The target was a phage baseplate protein from Variovorax.

Target sequence: MSSLADSDLLHVWETMRRQTLPRRAAALLAVVAPGMTSDQLAGMRLGERERRLLDLHARCFGPRLSCVADCPQCGETFEFELDARALSAGWPDPAEVAQPASIETHDYRVDMHLPTVADSIAASDGHDAAQAYTTLLQRCLVCTTPTGETVAPEALPPALLQEAAARMESADPAAELMISMPCPACDAVLNEPLDLCAFCWAEVEARAPRLLAEVHALASHYGWSEADILAMSRIRRDAYLGMVSS

Starting nanobody sequence: QVQLVESGGGVVQPGRSLRLSCAASGFTFIITAMGWYRQAPGKQRELVASINIPIDKTNYADSVKGRFTISRDNSKNTMYLQMNSLKPEDTAVYYCARYDVVFGRSSAEYVYWGQGTQVTVSS

A model of the two together, with the target as the first chain:
């Protein structure tokens, strides 16, 4: 993956700021991996998406993931850092991710397809969590009767759906990361998803205004265009910024 | 799978010391916190001492401050609780707990618990 150029960062920031996190994730990955086709990105499994977002963060924004949590019990806000290198070192082997075997019962056959980036985007376009869940089931499960008739996944017995979900989670465990820790003030247990796109996007949100401030300072002082300023090497731009502030 | 095994419990007289150990086996990913909890008969499980690794902070219950010390040995993947000046009210089953970053969404797998070790303080 290539690094994220400043002009690309500003473009992603302005075009994706009103989009869902799965859509932001896809946009960031497309920018840093220009050799990846739209079909390859859309068909990417979620565990691989998360691995690539971790690498993107480490390469483009640094290895430290800056986290903020609010305790649901006492309201204490606290900050902590996770190390992307430590996360990467323990990452499951993506080559071992495979579609789960079908489940067969007396009444149903359930074929499972591990969720992809496209499936995550489709689910995120729903209005609520229940609609998102239904969309994901419909895209990832193919349910038939013994006579071959198609059955809507939401019509399956809940225990069968739970087994299918468990098999898919086990087959691609990196699709969801969870962090658990006690609150430092009251010791309540915090259980939070580790959403790597949210970390990458927080960095985009932080850097875009700084880049615009740099462009403003140099354009105001030297009369250069935004395009010329953003095309400058980081070293040269920093040198000029130092001259302006001294 | 992660398994936690406590050791070092026993029956002691008031004023004496015990050192509890918690050894982890199985797969280890990223540990976010480790702690000792205790449960006396008829009471709820309570925190005794903890280490929060990303924040670099230790916590102690007020009832044990100055008497108990939590520590860890990263080379042996072992956590310890040094318990000095033991009192009858310290009598409980002591559990070690470990909080991890985990893959998957099961809430029961966010915190790993040991089986517990009995500490009894009586004359």
């Amino acid at each position: 993956m290539s690094s994220l150029a400043d002009s690309d960062l500003l473009h992603v920031w302005e075009t994706m700021r009103r989009q869902t996190l799965p859509r932001r994730a896809a946009a960031l990955l497309a920018v840093v991996a220009p050799g990846m086709t739209s079909d390859q990105l859309a068909g990417m499994r979620l565990g691989e998406r998360e691995r690539r977002l971790l690498d993107l963060h480490a390469r483009c924004f640094g290895p430290r993931l800056s986290c903020v949590a609010d305790c649901p019990q006492c309201g204490e806000t606290f900050e902590f850092e996770l190390d992307a290198r430590a996360l990467s070192a323990g990452w499951p082997d993506p080559a071992e991710v495979a579609q789960p075997a079908s489940i067969e019962t007396h009444d149903y056959r359930v074929d499972m397809h591990l969720p992809t980036v496209a499936d995550s985007i489709a689910a995120s376009d729903g209005h609520d969590a229940a609609q998102a869940y239904t969309t994901l089931l419909q895209r990832c499960l193919v349910c038939t009767t013994p006579t071959g008739e198609t059955v809507a996944p939401e019509a399956l017995p809940p225990a069968l759906l739970q087994e299918a979900a468990a098999r898919m989670e086990s087959a691609d465990p990196a699709a969801e990361l969870m962090i658990s820790m006690p609150c430092p003030a009251c010791d309540a247990v915090l259980n939070e998803p580790l959403d790597l796109c949210a970390f990458c996007w927080a960095e985009v949100e932080a850097r875009a205004p700084r880049l615009l401030a740099e462009v403003h300072a140099l354009a105001s002082h030297y009369g250069w265009s935004e395009a010329d300023i953003l095309a400058m090497s980081r070293i040269r731009r920093d040198a000029y910024l130092g001259m302006v502030s001294s | 799978q992660v398994q936690l095994v406590e050791s070092g419990g026993g029956v002691v007289q008031p004023g004496r010391s015990l050192r509890l150990s918690c050894a982890a086996s199985g797969f280890t990913f990223i540990i976010t916190a480790m702690g000792w909890y205790r449960q006396a008969p008829g009471k709820q499980r309570e925190l005794v001492a903890s280490i929060n690794i990303p924040i670099d902070k230790t916590n102690y219950a007020d009832s044990v401050k100055g008497r108990f010390t939590i520590s860890r040995d990263n080379s042996k993947n072992t956590m310890y609780l040094q318990m000095n000046s033991l009192k009858p009210e310290d009598t409980a089953v002591y559990y070690c707990a470990r909080y991890d970053v985990v893959f998957g969404r099961s809430s029961a797998e966010y915190v790993y618990w040991g089986q517990g070790t009995q500490v009894t303080v009586s004359s």

Every structure and binding outcome described here was predicted by computation, and none was measured.

The first mutant changed the binder's tyrosine 99 to arginine and glycine 104 to asparagine (numbered sequentially along the chain), and predicted binding was greatly reduced. In the binder's CDR3 loop, Tyr99 had rested against the target's Ser180, Met181, Pro182 and Val189, while Gly104 had formed backbone hydrogen bonds with target Pro173 and Glu176. The mutant could not be placed reliably, so its contacts were unknown. Arginine may have suited that largely nonpolar patch poorly, or the loop may have needed glycine's flexibility.

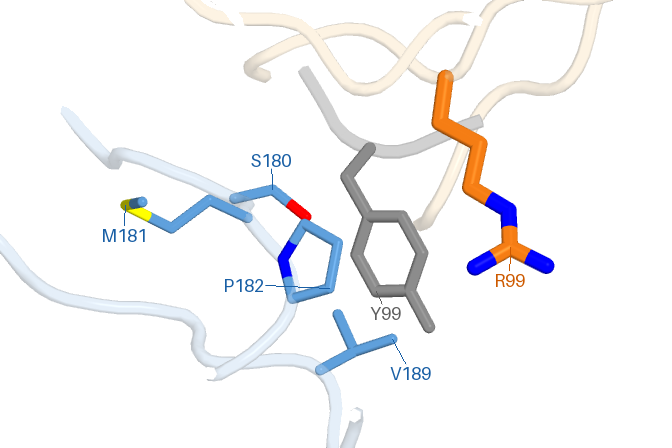
Tyrosine 99 to arginine beside target Ser180, Met181, Pro182 and Val189, with the old side chain gray, the new one orange and target residues blue. Dashes in these pictures mark polar contacts in a single prediction; the discussion ignores those that don't recur across predictions.

Changing aspartate 100 to tyrosine and valine 102 to lysine in the starting design was predicted to weaken binding severely. The original residues had hydrogen-bonded, backbone to backbone, with Ser180 and Met178 on a target strand. Such bonds do not involve side chains directly, but side chains influence whether a loop can line up to make them. No dependable complex emerged to test that explanation.

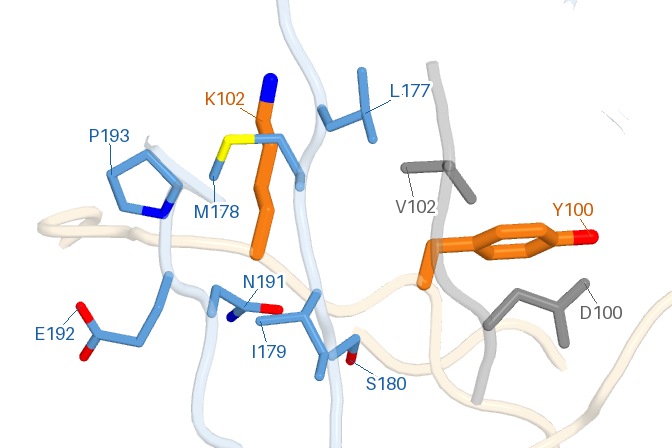
Aspartate 100 to tyrosine and valine 102 to lysine, overlaid on the earlier pose near target Met178, Ile179 and Ser180.

Tyrosine 99 to arginine, paired with aspartate 100 to leucine, gave a large predicted loss. This removed the ring lying against target Pro182 and altered the neighboring residue that bonded to target Ser180. The binding geometry became uncertain. Arg99 had now appeared in two poor mutants, which cast suspicion on it without isolating its effect.

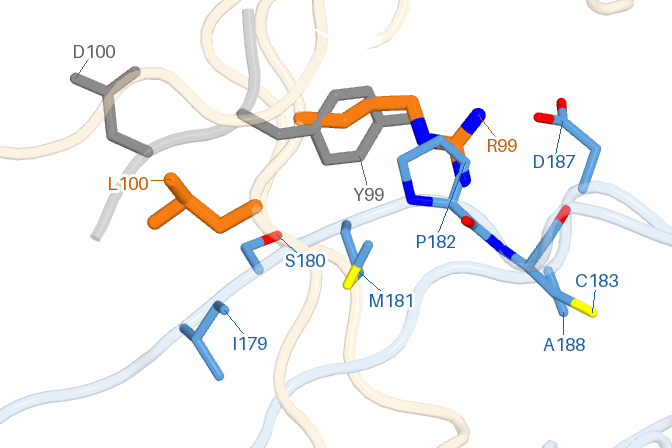
Tyrosine 99 to arginine and aspartate 100 to leucine, superimposed on the earlier pose beside target Ser180, Met181 and Pro182.

The next mutant combined aspartate 100 to threonine with arginine 105 to phenylalanine and was predicted to be strongly deleterious. The binder's Arg105 had formed a salt bridge with target Glu176 and a backbone hydrogen bond to target Glu169. Phenylalanine has no charge to offer an acidic neighbor, a plausible cost, although the mutant yielded no trustworthy structure and Thr100 could also have contributed.

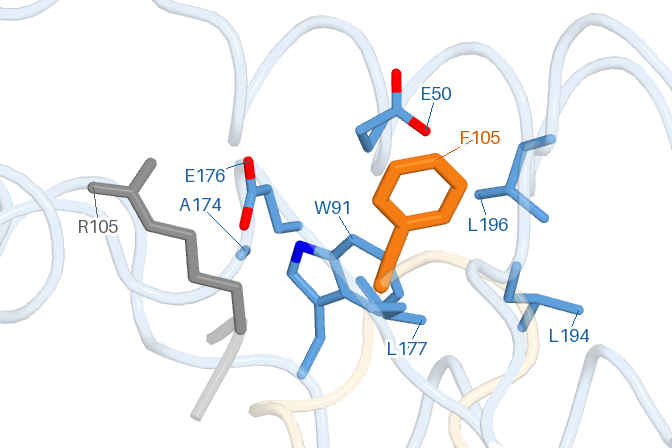
Arginine 105 to phenylalanine, laid onto the earlier pose near target Trp91, Glu176 and Leu177.

With arginine 105 changed to lysine and valine 111 to phenylalanine, predicted binding was again sharply reduced. Lysine kept the positive charge that had complemented target Glu176, but it has a shorter reach and different hydrogen-bonding geometry. The binder's Val111 had only grazed target Ser180 and Val189, and a ring may not have fitted there. Without a reliable placement, the cause remained open.

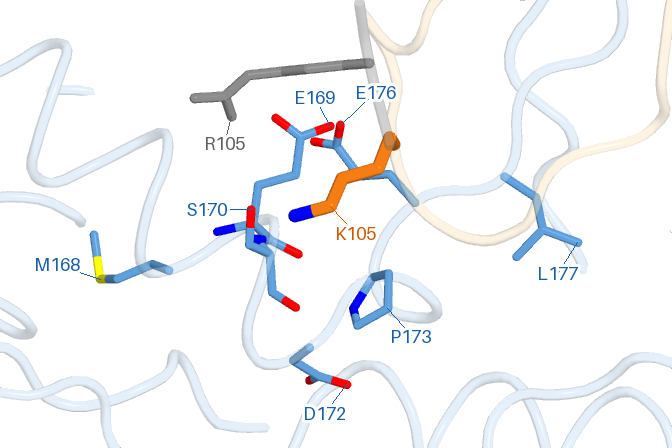
Arginine 105 to lysine, overlaid on the earlier pose beside target Glu169, Pro173 and Glu176.

Asparagine 59 to glycine together with serine 106 to tyrosine was predicted to impair binding. In the binder's CDR2, Asn59 had hydrogen-bonded to the backbone of target Pro184, whereas Ser106 in CDR3 had merely brushed target Glu169. Glycine removed a bonding side chain and tyrosine added bulk at the rim. Either might explain why the mutant found no well-defined position.

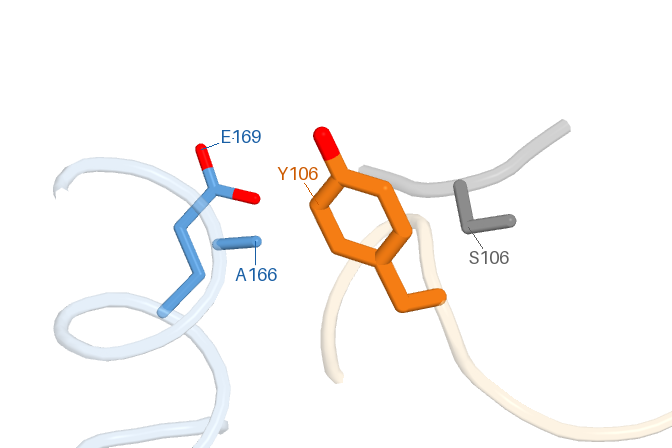
Serine 106 to tyrosine near target Ala166 and Glu169.

A predicted loss also followed from phenylalanine 29 to valine with aspartate 100 to tyrosine. The binder's Phe29, in CDR1, had leaned on Leu87 and Gly90 of a target helix, and Asp100 had paired with the backbone of target Ser180. The new contacts could not be established, so a shorter reach toward the helix could not be distinguished from disturbed strand pairing.

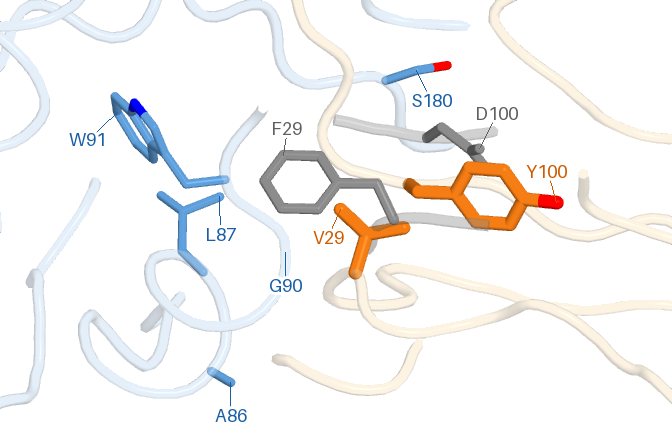
Aspartate 100 to tyrosine and phenylalanine 29 to valine, with target Leu87, Gly90 and Ser180.

Changing tyrosine 99 to threonine and valine 102 to isoleucine was predicted to weaken binding greatly. Isoleucine resembles valine and could in principle have kept the backbone bond to target Met178. Threonine, however, is much smaller than the ring that had covered target Met181, Pro182 and Val189. Lost coverage seemed the likelier cause, though no convincing complex was obtained.

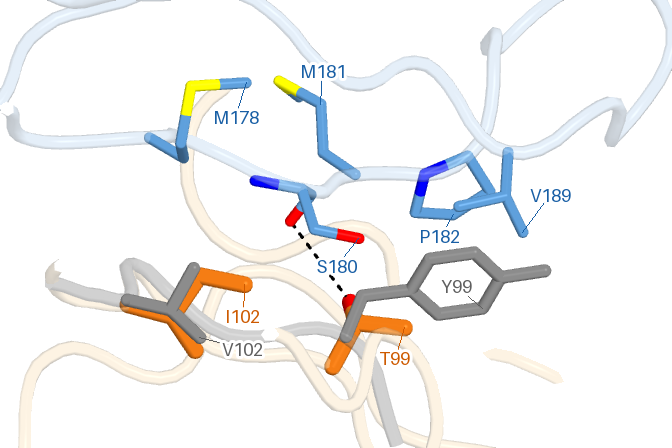
Tyrosine 99 to threonine and valine 102 to isoleucine along target Met178, Ser180 and Pro182.

Phenylalanine 29 to glycine and isoleucine 30 to arginine, both in CDR1, produced a large predicted loss. The original pair had presented a nonpolar face to the target helix, with Phe29 against Leu87 and Gly90, and Ile30 against Ala86 and Leu87. The mutant's placement was unresolved. Putting a charge beside this greasy surface may have been costly, particularly with the adjacent ring gone.

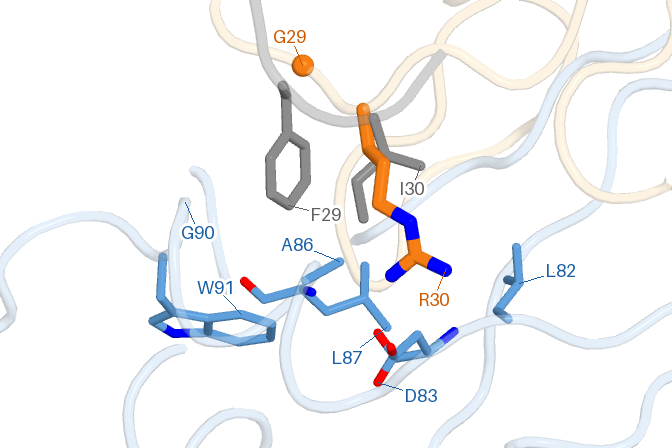
Isoleucine 30 to arginine and phenylalanine 29 to glycine, superimposed on the earlier pose by target Ala86, Leu87 and Gly90.

Aspartate 100 to valine with valine 111 to threonine was predicted to be highly deleterious. The binder's Val111 had made only glancing contact with the target, and Asp100 had held target Ser180 through its backbone. Those contacts did not explain the loss, and the mutant gave no credible arrangement. Every replacement of Asp100 so far had fared badly, hinting at a role in shaping the loop.

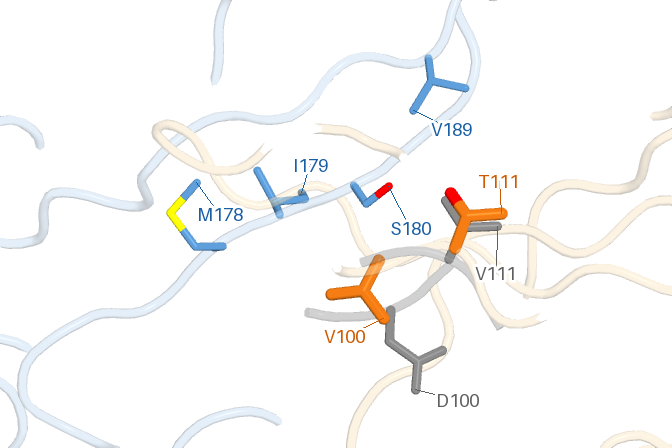
Aspartate 100 to valine and valine 111 to threonine, laid onto the earlier pose near target Ser180 and Val189.

When valine 101 was changed to leucine and glycine 104 to threonine, predicted binding was greatly reduced. The binder's Val101 had touched target Ile179, and Gly104 had bonded to the backbone at target Pro173 and Glu176. Threonine branches close to the main chain and disfavors conformations open to glycine, so it may have distorted the loop. The modelled complex was too uncertain to confirm this or to clear leucine.

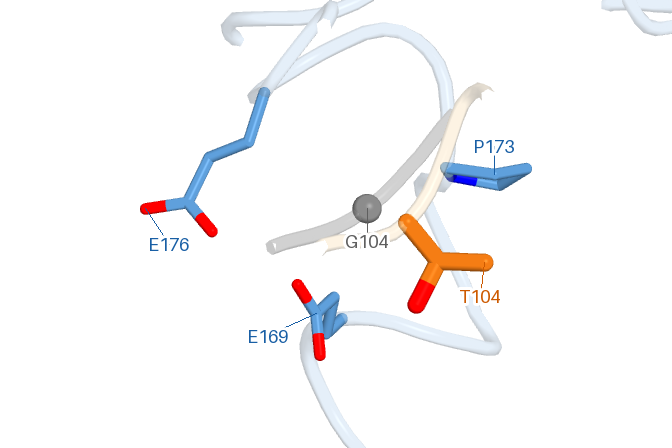
Glycine 104 to threonine beside target Glu169, Pro173 and Glu176.

Tyrosine 99 to tryptophan with tyrosine 110 to histidine left predicted binding essentially unchanged. The binder's Trp99 still covered target Ser180, Met181 and Pro182, though not Val189. Its His110 stayed against target Ser180 but lacked the former backbone hydrogen bond there and the contacts with Met178 and Asn191. Binder Thr32 and Val101 both lost target Ile179, and Val101 met target Leu82 instead. Another aromatic ring thus seemed tolerable at position 99, but the starting sequence remained the best design so far.

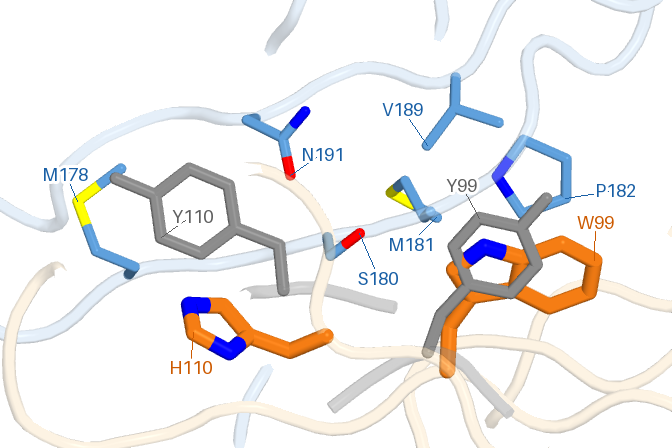
Tyrosine 99 to tryptophan and tyrosine 110 to histidine, with target Ser180, Pro182, Val189 and Asn191.

Phenylalanine 29 to asparagine plus valine 101 to phenylalanine was predicted to impair binding severely. A polar side chain replaced the ring beside target Leu87 and Gly90, while a bulky ring replaced the valine against target Ile179. Phenylalanine may have been too large or rigid for that space, but the binder had no reliable orientation from which to judge.

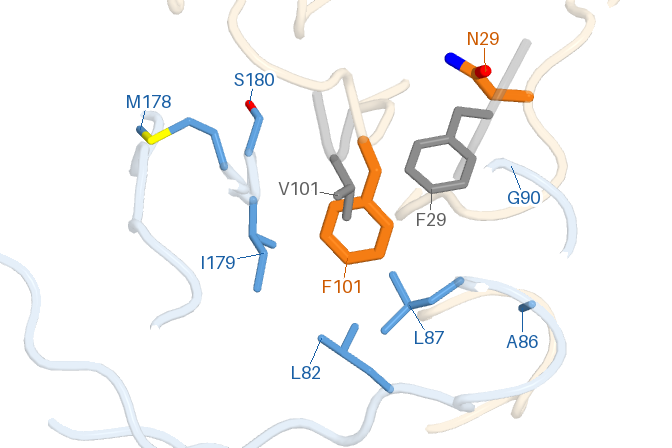
Valine 101 to phenylalanine and phenylalanine 29 to asparagine near target Leu82, Leu87, Gly90 and Ile179.

Phenylalanine 29 to glycine plus asparagine 52 to isoleucine was predicted to strengthen binding. In CDR2, Asn52 had hydrogen-bonded to the backbone of target Pro182, whereas Ile52 nestled against target Phe78 and Met181. The binder's Gly29 made no lasting contact in place of those with the helix, and its Val101 lost target Ile179. The new hydrophobic packing probably outweighed these losses, although neither change was tested alone. The ring at position 29 was evidently dispensable in this setting, and both changes were carried forward in the best design so far.

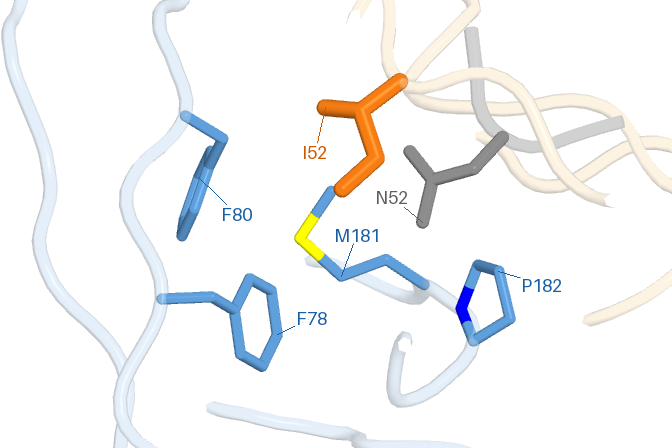
Asparagine 52 to isoleucine among target Phe78, Phe80, Met181 and Pro182.

On that background, proline 54 to leucine and valine 101 to isoleucine brought a large predicted gain. In the parent design, Pro54 had touched target Glu81, and Val101 had touched target Leu87. Now Leu54 reached the target's Phe80, Leu82 and Met181, while Ile101 fitted among its Leu82, Leu87, Ile179 and Leu194. Both side chains appeared to fill a hydrophobic surface more completely, though their separate shares were unknown. Elsewhere, the binder's framework Tyr37 gained packing and a hydrogen bond with target Asp187, Ile52 met target Pro182, and Asn59 lost its packing against target Pro184. This mutant became the best design so far.

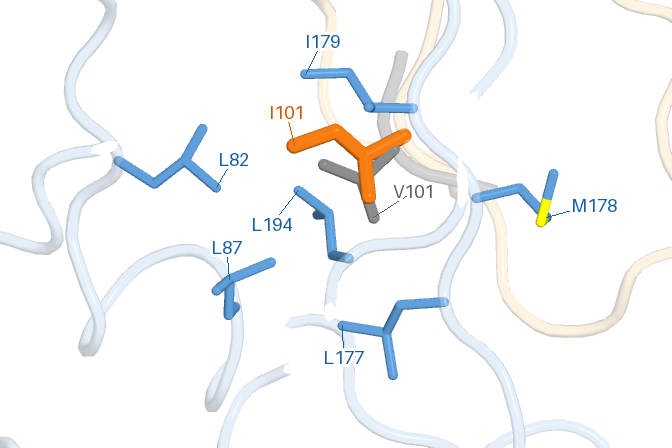
Valine 101 to isoleucine among target Leu82, Leu87, Ile179 and Leu194.

Changing tyrosine 99 to lysine and aspartate 100 to glutamate in that design was predicted to be strongly deleterious. The binder's Tyr99 had still covered target Ser180, Met181, Pro182 and Val189, with Asp100 bonded to the Ser180 backbone. No dependable binding mode remained. Glutamate preserved the charge at position 100, so the missing ring was the more obvious suspect, consistent with the arginine and threonine mutants at position 99. Neither change was kept.

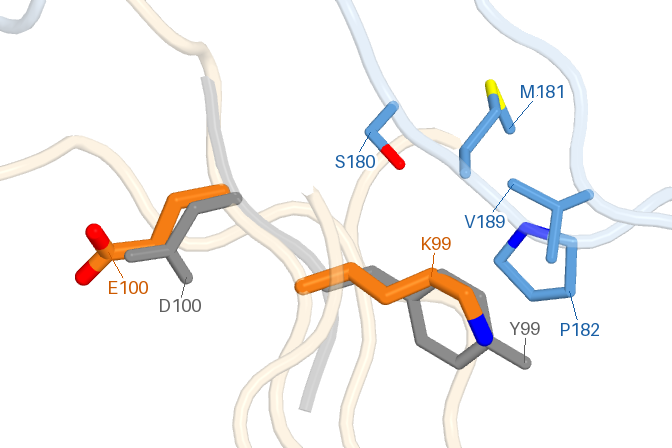
Tyrosine 99 to lysine and aspartate 100 to glutamate beside target Ser180, Met181, Pro182 and Val189.

Leucine 54 to aspartate with isoleucine 101 to leucine greatly reduced predicted binding relative to the best design so far. The binder's Asp54 made no stable contact where leucine had met target Phe80, Leu82 and Met181, probably because burying a charge there is unfavorable. Its Leu101 kept target Leu87 and reached Leu177 but lost Leu82, Ile179 and Leu194. The binder also shifted, and its Tyr37 and Leu47 lost their hold on target Asp187. These changes were discarded.

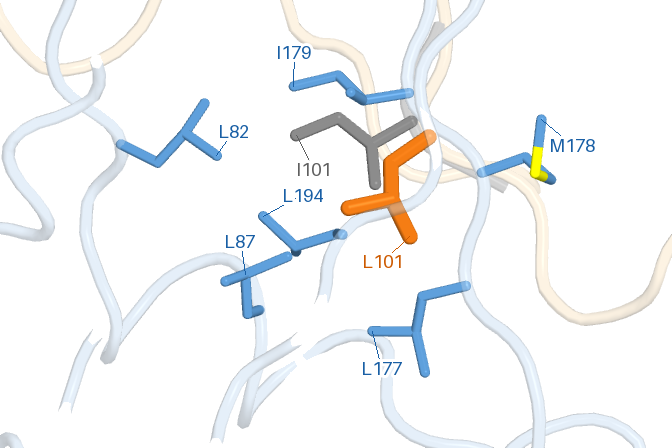
Isoleucine 101 to leucine among target Leu82, Leu87, Leu177, Ile179 and Leu194.

The best design overall combined phenylalanine 29 to glycine, asparagine 52 to isoleucine, proline 54 to leucine and valine 101 to isoleucine. Its predicted binding was greatly improved over the start, and its interface was modelled with confidence.

Final sequence: QVQLVESGGGVVQPGRSLRLSCAASGFTGIITAMGWYRQAPGKQRELVASIIILIDKTNYADSVKGRFTISRDNSKNTMYLQMNSLKPEDTAVYYCARYDIVFGRSSAEYVYWGQGTQVTVSS

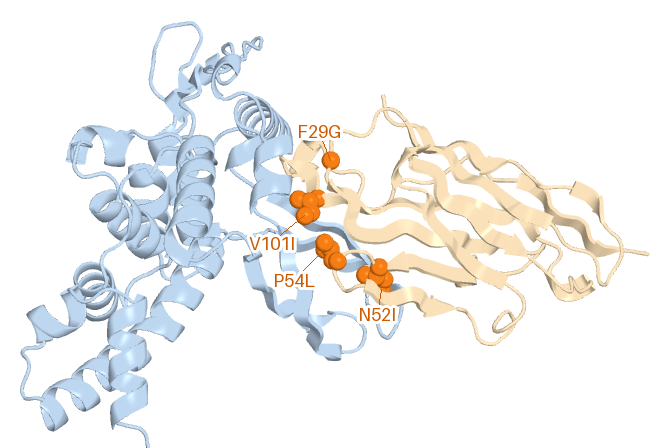
The final complex, with the target pale blue, the binder pale orange and side chains that differ from the start as orange spheres.

Taken together, the predictions favored a binder whose CDR3 backbone paired with the target strand at Met178 and Ser180, with nonpolar side chains filling the surface alongside. In the best design, Ile101 occupied the space among target Leu82, Leu87, Ile179 and Leu194, while Ile52, Leu54 and Ile55 covered the patch around target Phe80, Met181, Pro182 and Pro184. Position 99 appeared to need an aromatic ring. Binder Ile30 lay against the target helix, Phe103, which was never varied, lay against target Trp91 and its surroundings, and framework Tyr37 and Leu47 met target Asp187.

The predictions also favored retaining the binder's Asp100 and Val102 along the strand, its flexible Gly104, and its Arg105 opposite target Glu176. They disfavored mutants with charged side chains at binder positions 30, 54, 99 or 102, and those with leucine or phenylalanine at 101. Because the changes came in pairs, these preferences remained inferences, but the pattern favored closely fitting aliphatic side chains around an undisturbed backbone pairing.